Redesigning a nanobody against a PHA system family protein

The target is a polyhydroxyalkanoic acid system family protein from Bdellovibrionota, and the sequence here may be only one domain of it. The binder is a nanobody of 125 residues. Everything below, structures and outcomes alike, is computed; nothing has been measured in an assay, and whether any of these designs really binds is unknown.

Target sequence: MATYKRSIPIPGKTSAEIYDRISKAISKFQENDSGKFGKFDITTDAASKSVKLESSHVTADLQCMDGEVQLAGKLSFLASAFKSKIDSGINDWVAKAFQS

Starting nanobody: DVQLVESGGGLVQPGGSLRLSCAASGRTISNNVMGWFRQAPGKEREFVVAIVDGEVARDAVSLEGRFTISRDNAKNTVYLQINSLRPEDTAVYYCASDNPNSWGIGVYPEGYDYWGQGTLVTVSS

Here is the predicted structure of the unmutated complex.
């Protein structure tokens, strides 16, 4: 598994606001896009404001902080060949999650 | 929209080789994820190999490195070279392409937006 890390700034929002938006975006991702990455097991923790996603080719931990979300994940070597598509898609997905 | 047409399938003997072609029309595919899948009778469509930004995604363990993808941008075509053919390689082989605005892991069929009609490879037993 190859390490994949992102720190994505969300200026002007608290960790609670970010967690709320990320949680809704995760539900939408699960409905619309999850088949593109395989079947995910998803665990949320409202107290820590974190989300964990696990599949055979991808794992991801999202930690919601004041003004940012930190993404720490692992890609199988097979999945890592698609890193540029994953980078671009995460940018778009986060942008959509924080649109009003 | 892009159209994909596979060709080069046929009847071959075990140990032989084939080169499949996937000609694309309607759009240049040089910046797309391109993948090959196969479907044997009674089985689900199976990932074979993909190319993305010059990187090759293959499962070297399950396919033993016998399948090689290449892309010729001048011809807007991708190829699948199949070596050391075995009876279990008998399947319809499909070429697939993503949409530039989509994302996913091209191991899964859901990561692709366009599919060819397929070309049959039969390896005699």
């Amino acid at each position: 598994m190859a390490t994949y890390k992102r720190s994505i700034p969300i200026p002007g929002k608290t960790s609670a606001e970010i967690y709320d938006r990320i949680s809704k975006a995760i539900s939408k991702f699960q409905e619309n896009d999850s088949g593109k990455f395989g079947k995910f097991d998803i665990t949320t923790d409202a107290a820590s404001k974190s989300v964990k996603l696990e599949s055979s080719h991808v794992t991801a931990d999202l930690q919601c902080m004041d003004g940012e979300v930190q993404l720490a994940g692992k890609l199988s070597f097979l999945a890592s060949a698609f890193k540029s598509k994953i980078d671009s898609g995460i940018n778009d997905w986060v942008a959509k999650a924080f649109q009003s | 929209d892009v159209q994909l047409v596979e060709s080069g399938g046929g009847l071959v003997q075990p140990g032989g080789s084939l080169r499949l072609s996937c000609a694309a029309s309607g759009r240049t595919i040089s910046n797309n994820v391109m993948g090959w899948f196969r479907q044997a009778p009674g089985k689900e469509r199976e990932f074979v190999v993909a190319i993305v930004d010059g990187e090759v995604a293959r499962d070297a363990v399950s396919l033993e490195g016998r399948f090689t993808i290449s892309r010729d941008n001048a011809k807007n075509t991708v190829y699948l070279q199949i070596n050391s053919l075995r009876p279990e390689d008998t399947a319809v082989y499909y070429c697939a392409s993503d949409n530039p605005n989509s994302w996913g892991i091209g191991v899964y069929p859901e990561g692709y937006d366009y599919w060819g009609q397929g070309t049959l490879v039969t390896v005699s037993s």

Numbering simply counts along each chain as shown, not by an antibody scheme. In the model, the nanobody sits on a greasy patch of the target built from helix residues such as F29, L78, F82, I86 and W93, bordered by loop residues K36, F37 and H57. Most of the contact comes from the binder's third loop, CDR3. There, W103 lies against the target's F29, F37, G89, I90 and W93, while I105 reaches F37, V58, A79 and F82 and pairs backbone to backbone with K36. Binder V107 touches L78, and Y108 covers F37, G38 and H57 with a hydrogen bond to S56. Binder D98 forms a salt bridge with the target's K85. From CDR1 and CDR2, V33, V52 and A57 add small hydrophobic contacts around F82.

Each mutant below is compared with the reference, meaning the best design so far by prediction. A mutant that is predicted to do better becomes the new reference; otherwise its replacement is dropped.

1. The first mutant is W103L, in the middle of CDR3. The binder with W103L is predicted to be a stronger hit than the reference, so it becomes the new one. The binder's W103 rests on F29, F37, G89, I90 and W93 of the target, and L103 touches the same five. Leucine is smaller but still hydrophobic, which probably suits this greasy surface. Nearby, binder N101 now meets D92 and S102 gains a hydrogen bond to K85, while D53 loses its bond to S84. The contacts alone don't settle why the change helps.

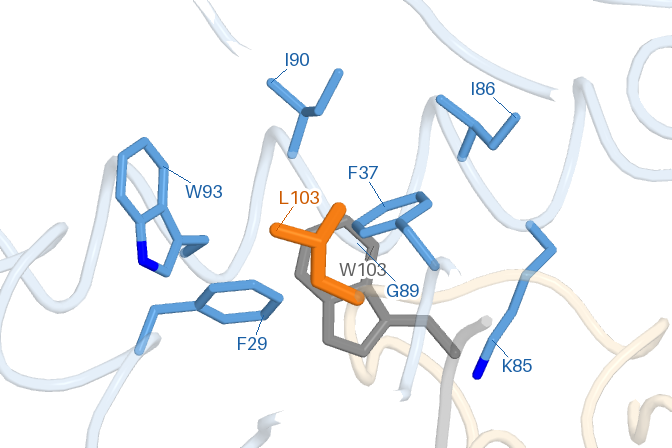
Close-up of W103L, with the old side chain in gray, the new one in orange and target residues F29, F37, K85, I86, G89, I90 and W93 in blue. In every panel, a dashed line is a polar contact in that particular model; some don't hold up in repeat predictions, and the text doesn't count them.

2. Next comes Y108W, late in CDR3. The Y108W mutant's affinity probably sinks below the reference's, so Y108 stays. In the reference, Y108 lies against the target's F37, G38 and H57. The larger W108 keeps only H57 from that set and turns up beside K39, F40 and S55 instead. The binder's I105 also loses its backbone hydrogen bond with K36. A plausible reading is that tryptophan is too big for the tyrosine's place.

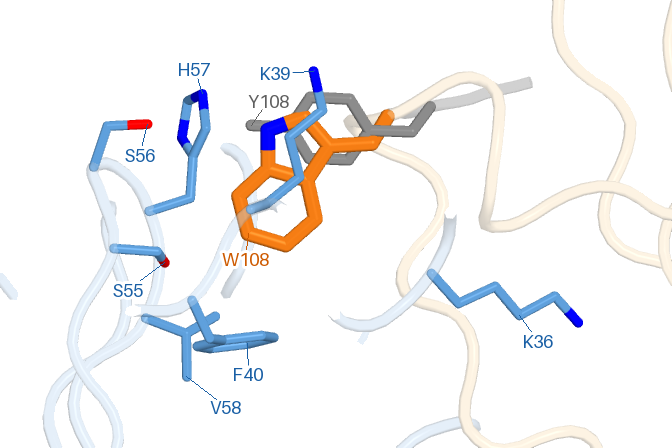
Close-up of Y108W with target residues K36, K39, F40, S55, S56, H57 and V58.

3. This mutant is S102L, next to the leucine now at 103. If the reference is edited by S102L, it is expected to bind the target far less strongly, and the serine is kept. S102 makes two kinds of hydrogen bond to the target's K85, one from its backbone and one from its side chain. L102 retains the backbone bond, but a leucine side chain cannot hydrogen bond, and that loss may be part of the cost. The binder's N101 also loses its contact with D92, and L103 its contact with I90.

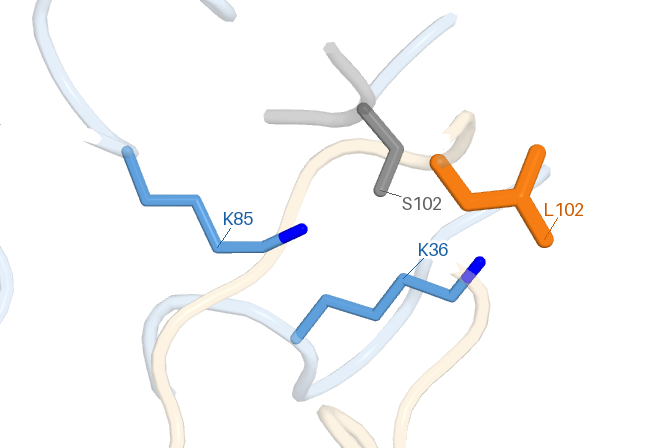
Close-up of S102L with target residues K36 and K85.

4. Back at position 108, the replacement is Y108K. The binder with Y108K is predicted to be a far weaker hit than the reference, which remains unchanged. Tyrosine's ring covers F37, G38 and H57 on the target; the model cannot place K108 reliably against any of them. Lysine is flexible and positively charged, with no ring to lay on F37, and the target's own K36 is close by. Both features probably count against it.

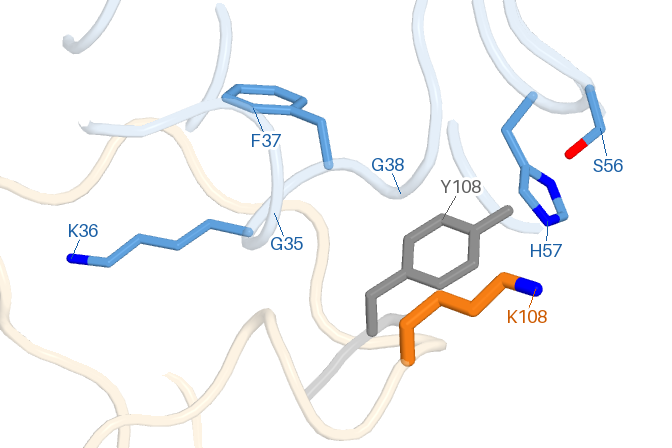
Close-up of Y108K with target residues G35, K36, F37, G38, S56 and H57.

5. Here the replacement is I105F, at the hydrophobic center of CDR3. The I105F mutant's affinity probably sinks below the reference's, so isoleucine stays. I105 nestles among the target's F37, H57, F82 and I86 and shares a backbone-to-backbone hydrogen bond with K36. F105 loses all of this except a faint contact with I86, plus another with V58. Phenylalanine is just as greasy but bulkier, so size, rather than polarity, is the likelier problem. A new hydrogen bond from binder Y108 to S56 doesn't make up for it in the prediction.

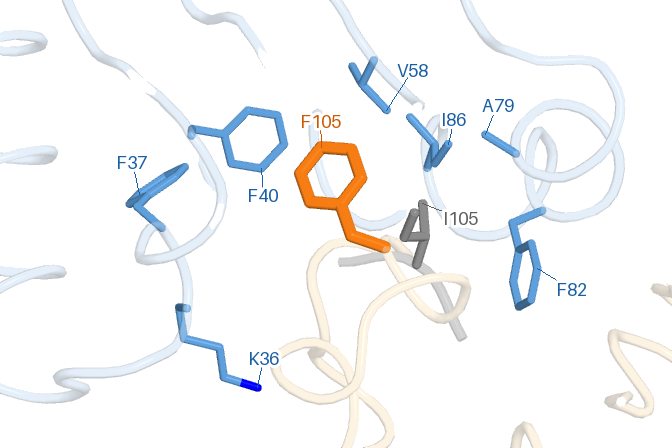
Close-up of I105F with target residues K36, F37, F40, V58, A79, F82 and I86.

6. Position 108 now receives histidine, as Y108H. If the reference is edited by Y108H, it is expected to bind the target far less strongly, and the tyrosine is retained. H108 still touches the target's F37 and G38, and its side chain gains a hydrogen bond to the backbone of F37, but contact with H57 disappears. Histidine's ring is smaller and more polar than tyrosine's, which may cover this spot less well. Elsewhere, S102 of the binder loses its side-chain bond to K85.

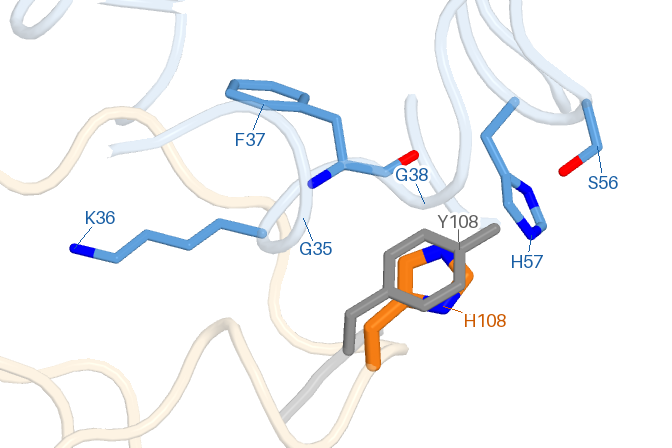
Close-up of Y108H with target residues G35, K36, F37, G38, S56 and H57.

7. The mutant Y108F removes only a hydroxyl group. The binder with Y108F is predicted to be a weaker hit than the reference, which keeps its tyrosine. F108 lies against the same target residues as before, F37, G38 and H57, and no other contact changes. The contacts therefore don't explain the drop. Since the hydroxyl is the only thing missing, its polarity may be worth something at this partly polar edge of the site.

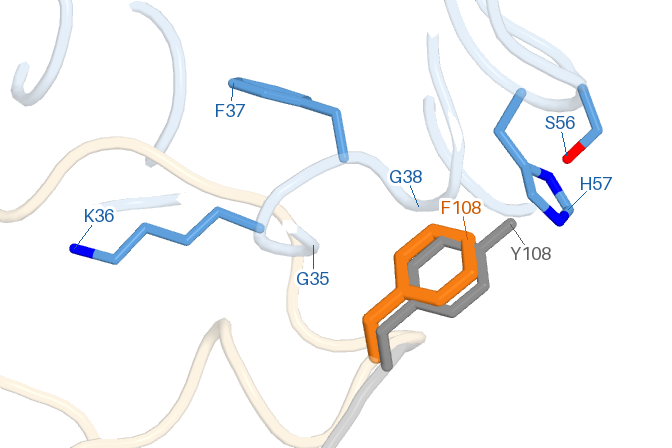
Close-up of Y108F with target residues G35, K36, F37, G38, S56 and H57.

8. With Y108G, the side chain at this position vanishes altogether. The Y108G mutant's affinity probably sinks far below the reference's, and the replacement is dropped. The tyrosine's contacts with F37, G38 and H57 of the target have nothing to replace them, and the model does not settle on a clear placement for G108. Glycine offers no surface to cover F37, and it may also leave the loop more flexible.

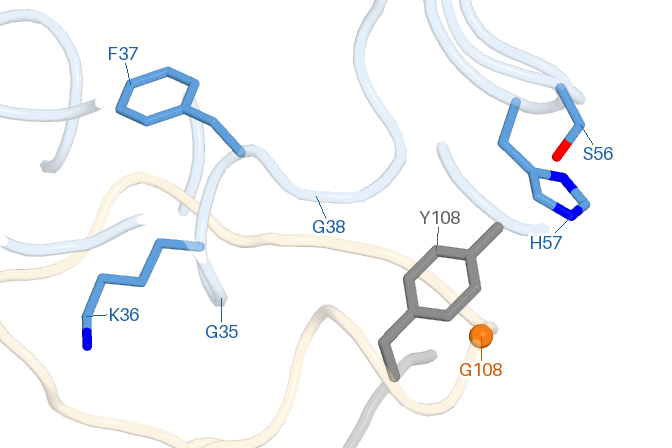
Close-up of Y108G with target residues G35, K36, F37, G38, S56 and H57.

9. One position earlier in the loop, the replacement is V107L. If the reference is edited by V107L, it is expected to bind the target more strongly, so the new reference carries both W103L and V107L. V107 touches the target's L78 and F82; L107 keeps both and adds H57. The slightly longer aliphatic side chain probably fills this hydrophobic spot better. In CDR2, binder E55 now meets A81 and D59 meets L78, though I105 gives up its contact with H57.

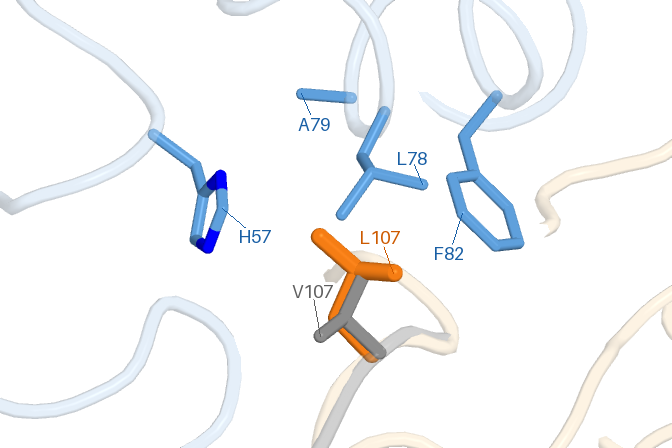
Close-up of V107L with target residues H57, L78, A79 and F82.

10. This mutant, G104R, puts a large charged residue between L103 and I105. The binder with G104R is predicted to be a far weaker hit than the reference, and glycine stays. G104 only grazes the target's K36, F37, K85 and I86. R104 brings a positive charge close to the positive K36, and repulsion between them is a likely cost. The binder's D98 also loses its salt bridge with K85, and N101 its contact with D92.

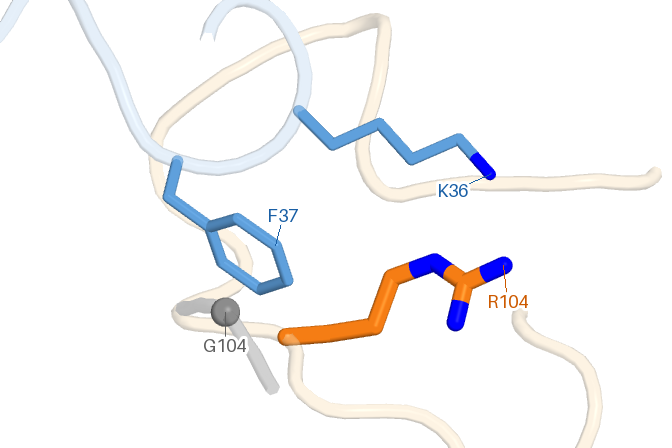
Close-up of G104R with target residues K36 and F37.

11. The leucine gained at 107 is now swapped for an aromatic ring, L107F. The L107F mutant's affinity probably sinks far below the reference's, so L107 is kept. On paper, F107 loses nothing of its own: it still touches the target's H57, L78 and F82 and adds A79. Nearby, however, binder D59 lets go of L78 and Y108 lets go of H57. Phenylalanine's larger ring may be crowding its neighbors, but the contacts hardly account for so big a drop.

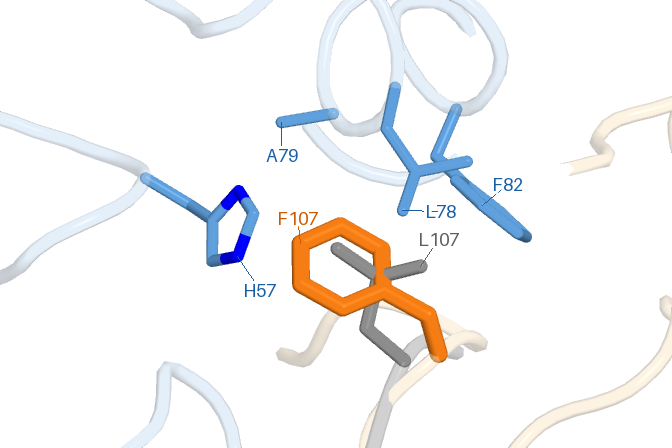
Close-up of L107F with target residues H57, L78, A79 and F82.

12. Further along CDR3, the replacement is G111S. If the reference is edited by G111S, it is expected to bind the target far less strongly, and the glycine remains. G111 makes only light contact with the target's K36, whereas the S111 side chain forms a hydrogen bond to K36's backbone. That apparent gain comes with losses elsewhere: binder V33 leaves K85, N101 leaves D92 and L103 leaves I90. Perhaps there is little room for a side chain here, though the contacts don't prove it.

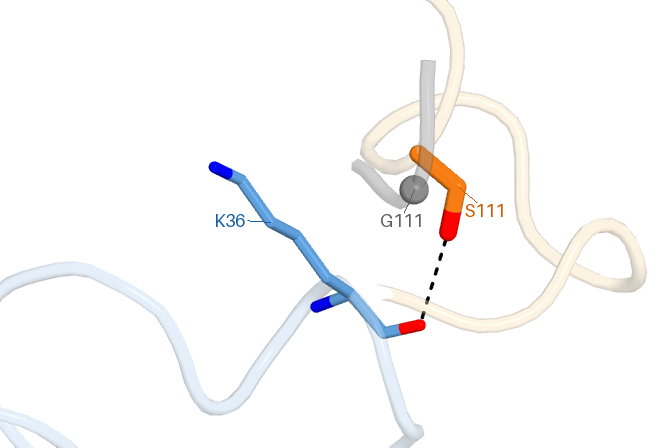
Close-up of G111S with target residue K36.

13. The replacement D98E keeps the negative charge and lengthens the side chain. The binder with D98E is predicted to be a far weaker hit than the reference, which keeps D98. Both residues form a salt bridge with the target's K85, so charge alone is not enough. Glutamate's extra length may disturb the surroundings: S102 of the binder loses its side-chain bond to K85, N101 its contact with D92, and A50 its contact with F82.

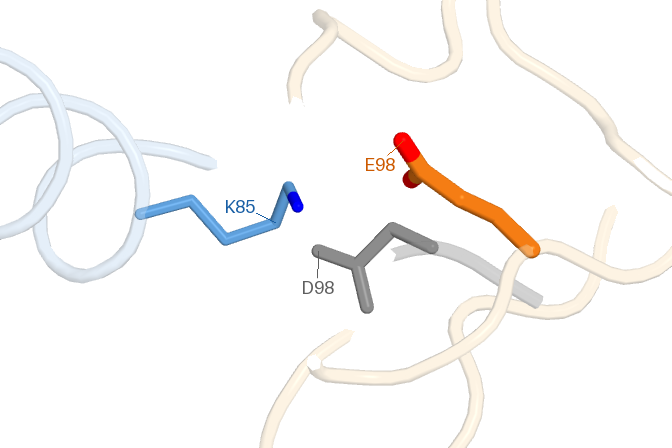
Close-up of D98E with target residue K85.

14. Position 108 is tested with a negative charge, Y108D. The Y108D mutant's affinity probably sinks far below the reference's, and tyrosine stays. D108 has only faint contact with the target's F37, G38 and H57, which the tyrosine covers properly. A short, charged side chain is probably a poor partner for F37. The binder's D113 picks up a salt bridge with K36, but S102 loses its side-chain bond to K85 and the prediction still falls.

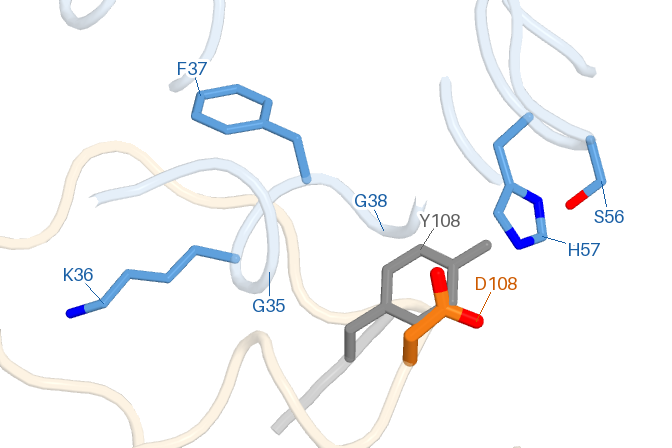
Close-up of Y108D with target residues G35, K36, F37, G38, S56 and H57.

15. Near the start of CDR3, the replacement is P100Y. If the reference is edited by P100Y, it is expected to bind the target less strongly, so proline is kept. P100 lies lightly against the target's K85 and S88, while Y100 finds no lasting partner there. The larger side chain thus brings no contact of its own, and its bulk may unsettle the loop. Binder residues N101 and S102 lose their contacts with D92 and, through the side chain, K85.

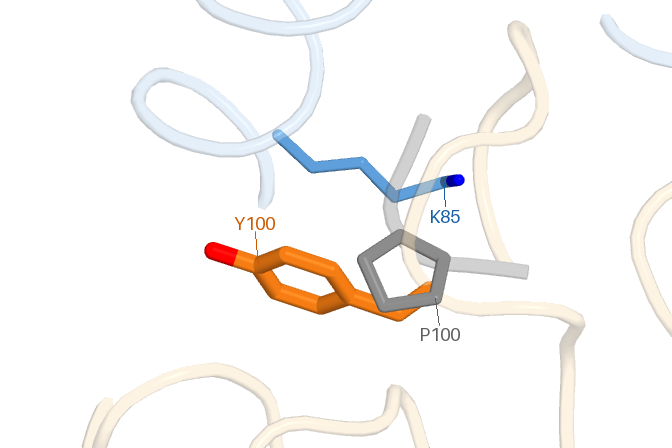
Close-up of P100Y with target residue K85.

16. In CDR2, the replacement is V52L. The binder with V52L is predicted to be a far weaker hit than the reference, and valine stays. V52 touches the target's F82; L52 keeps that contact and adds K85. Still, binder D59 loses L78 and N101 loses D92. Leucine's extra bulk may be more than this spot tolerates, but the local contacts don't explain the size of the fall.

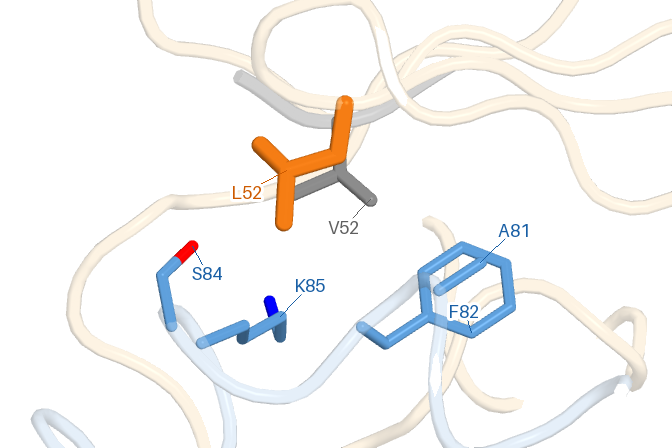
Close-up of V52L with target residues A81, F82, S84 and K85.

The overall best by prediction is the starting nanobody with W103L + V107L. It is predicted to bind better than the start, and its modelled interface is held with moderate confidence.

Final nanobody: DVQLVESGGGLVQPGGSLRLSCAASGRTISNNVMGWFRQAPGKEREFVVAIVDGEVARDAVSLEGRFTISRDNAKNTVYLQINSLRPEDTAVYYCASDNPNSLGIGLYPEGYDYWGQGTLVTVSS

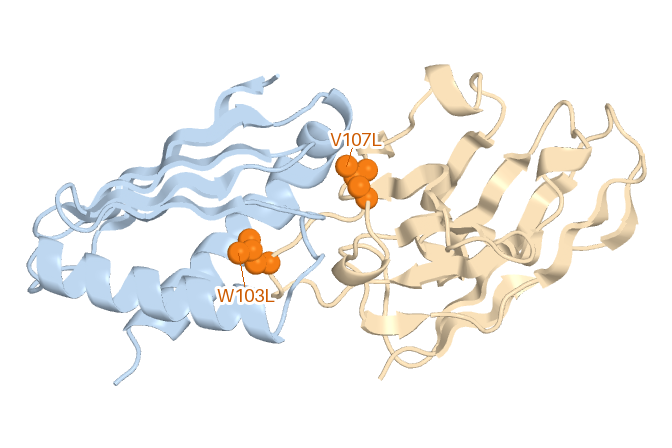
The whole final complex, with the target in pale blue, the binder in pale orange and the side chains that differ from the start, W103L and V107L, as orange spheres.

What does this target want from a binder? The predictions favor a CDR3 that lays well-sized hydrophobic side chains over the greasy patch. At 103, leucine is preferred to tryptophan against F29, F37, I90 and W93. At 107, leucine beats valine beside L78 and F82, yet phenylalanine does badly, so a little more bulk helps and a ring does not. At 105, isoleucine is favored over phenylalanine.

Position 108 wants tyrosine specifically. Phenylalanine and tryptophan are predicted to be worse, and histidine, lysine, aspartate and glycine far worse. An aromatic ring of the right size over F37, G38 and H57 seems to matter, and so, perhaps, does the hydroxyl.

Around K85, the predictions favor aspartate at 98 and serine at 102. Glutamate keeps the salt bridge but not the predicted strength, so reach matters as well as charge. Valine at 52 and proline at 100 are also best left alone among the options tried.

What to avoid is extra bulk where the loop is tight, as with the replacements of glycine at 104 and 111, and positive charge near K36. Most positions saw only one replacement, so those lessons are tentative. A broader one is firmer: keeping or adding a contact does not guarantee a better prediction, as L107F, G111S, D98E and V52L all show.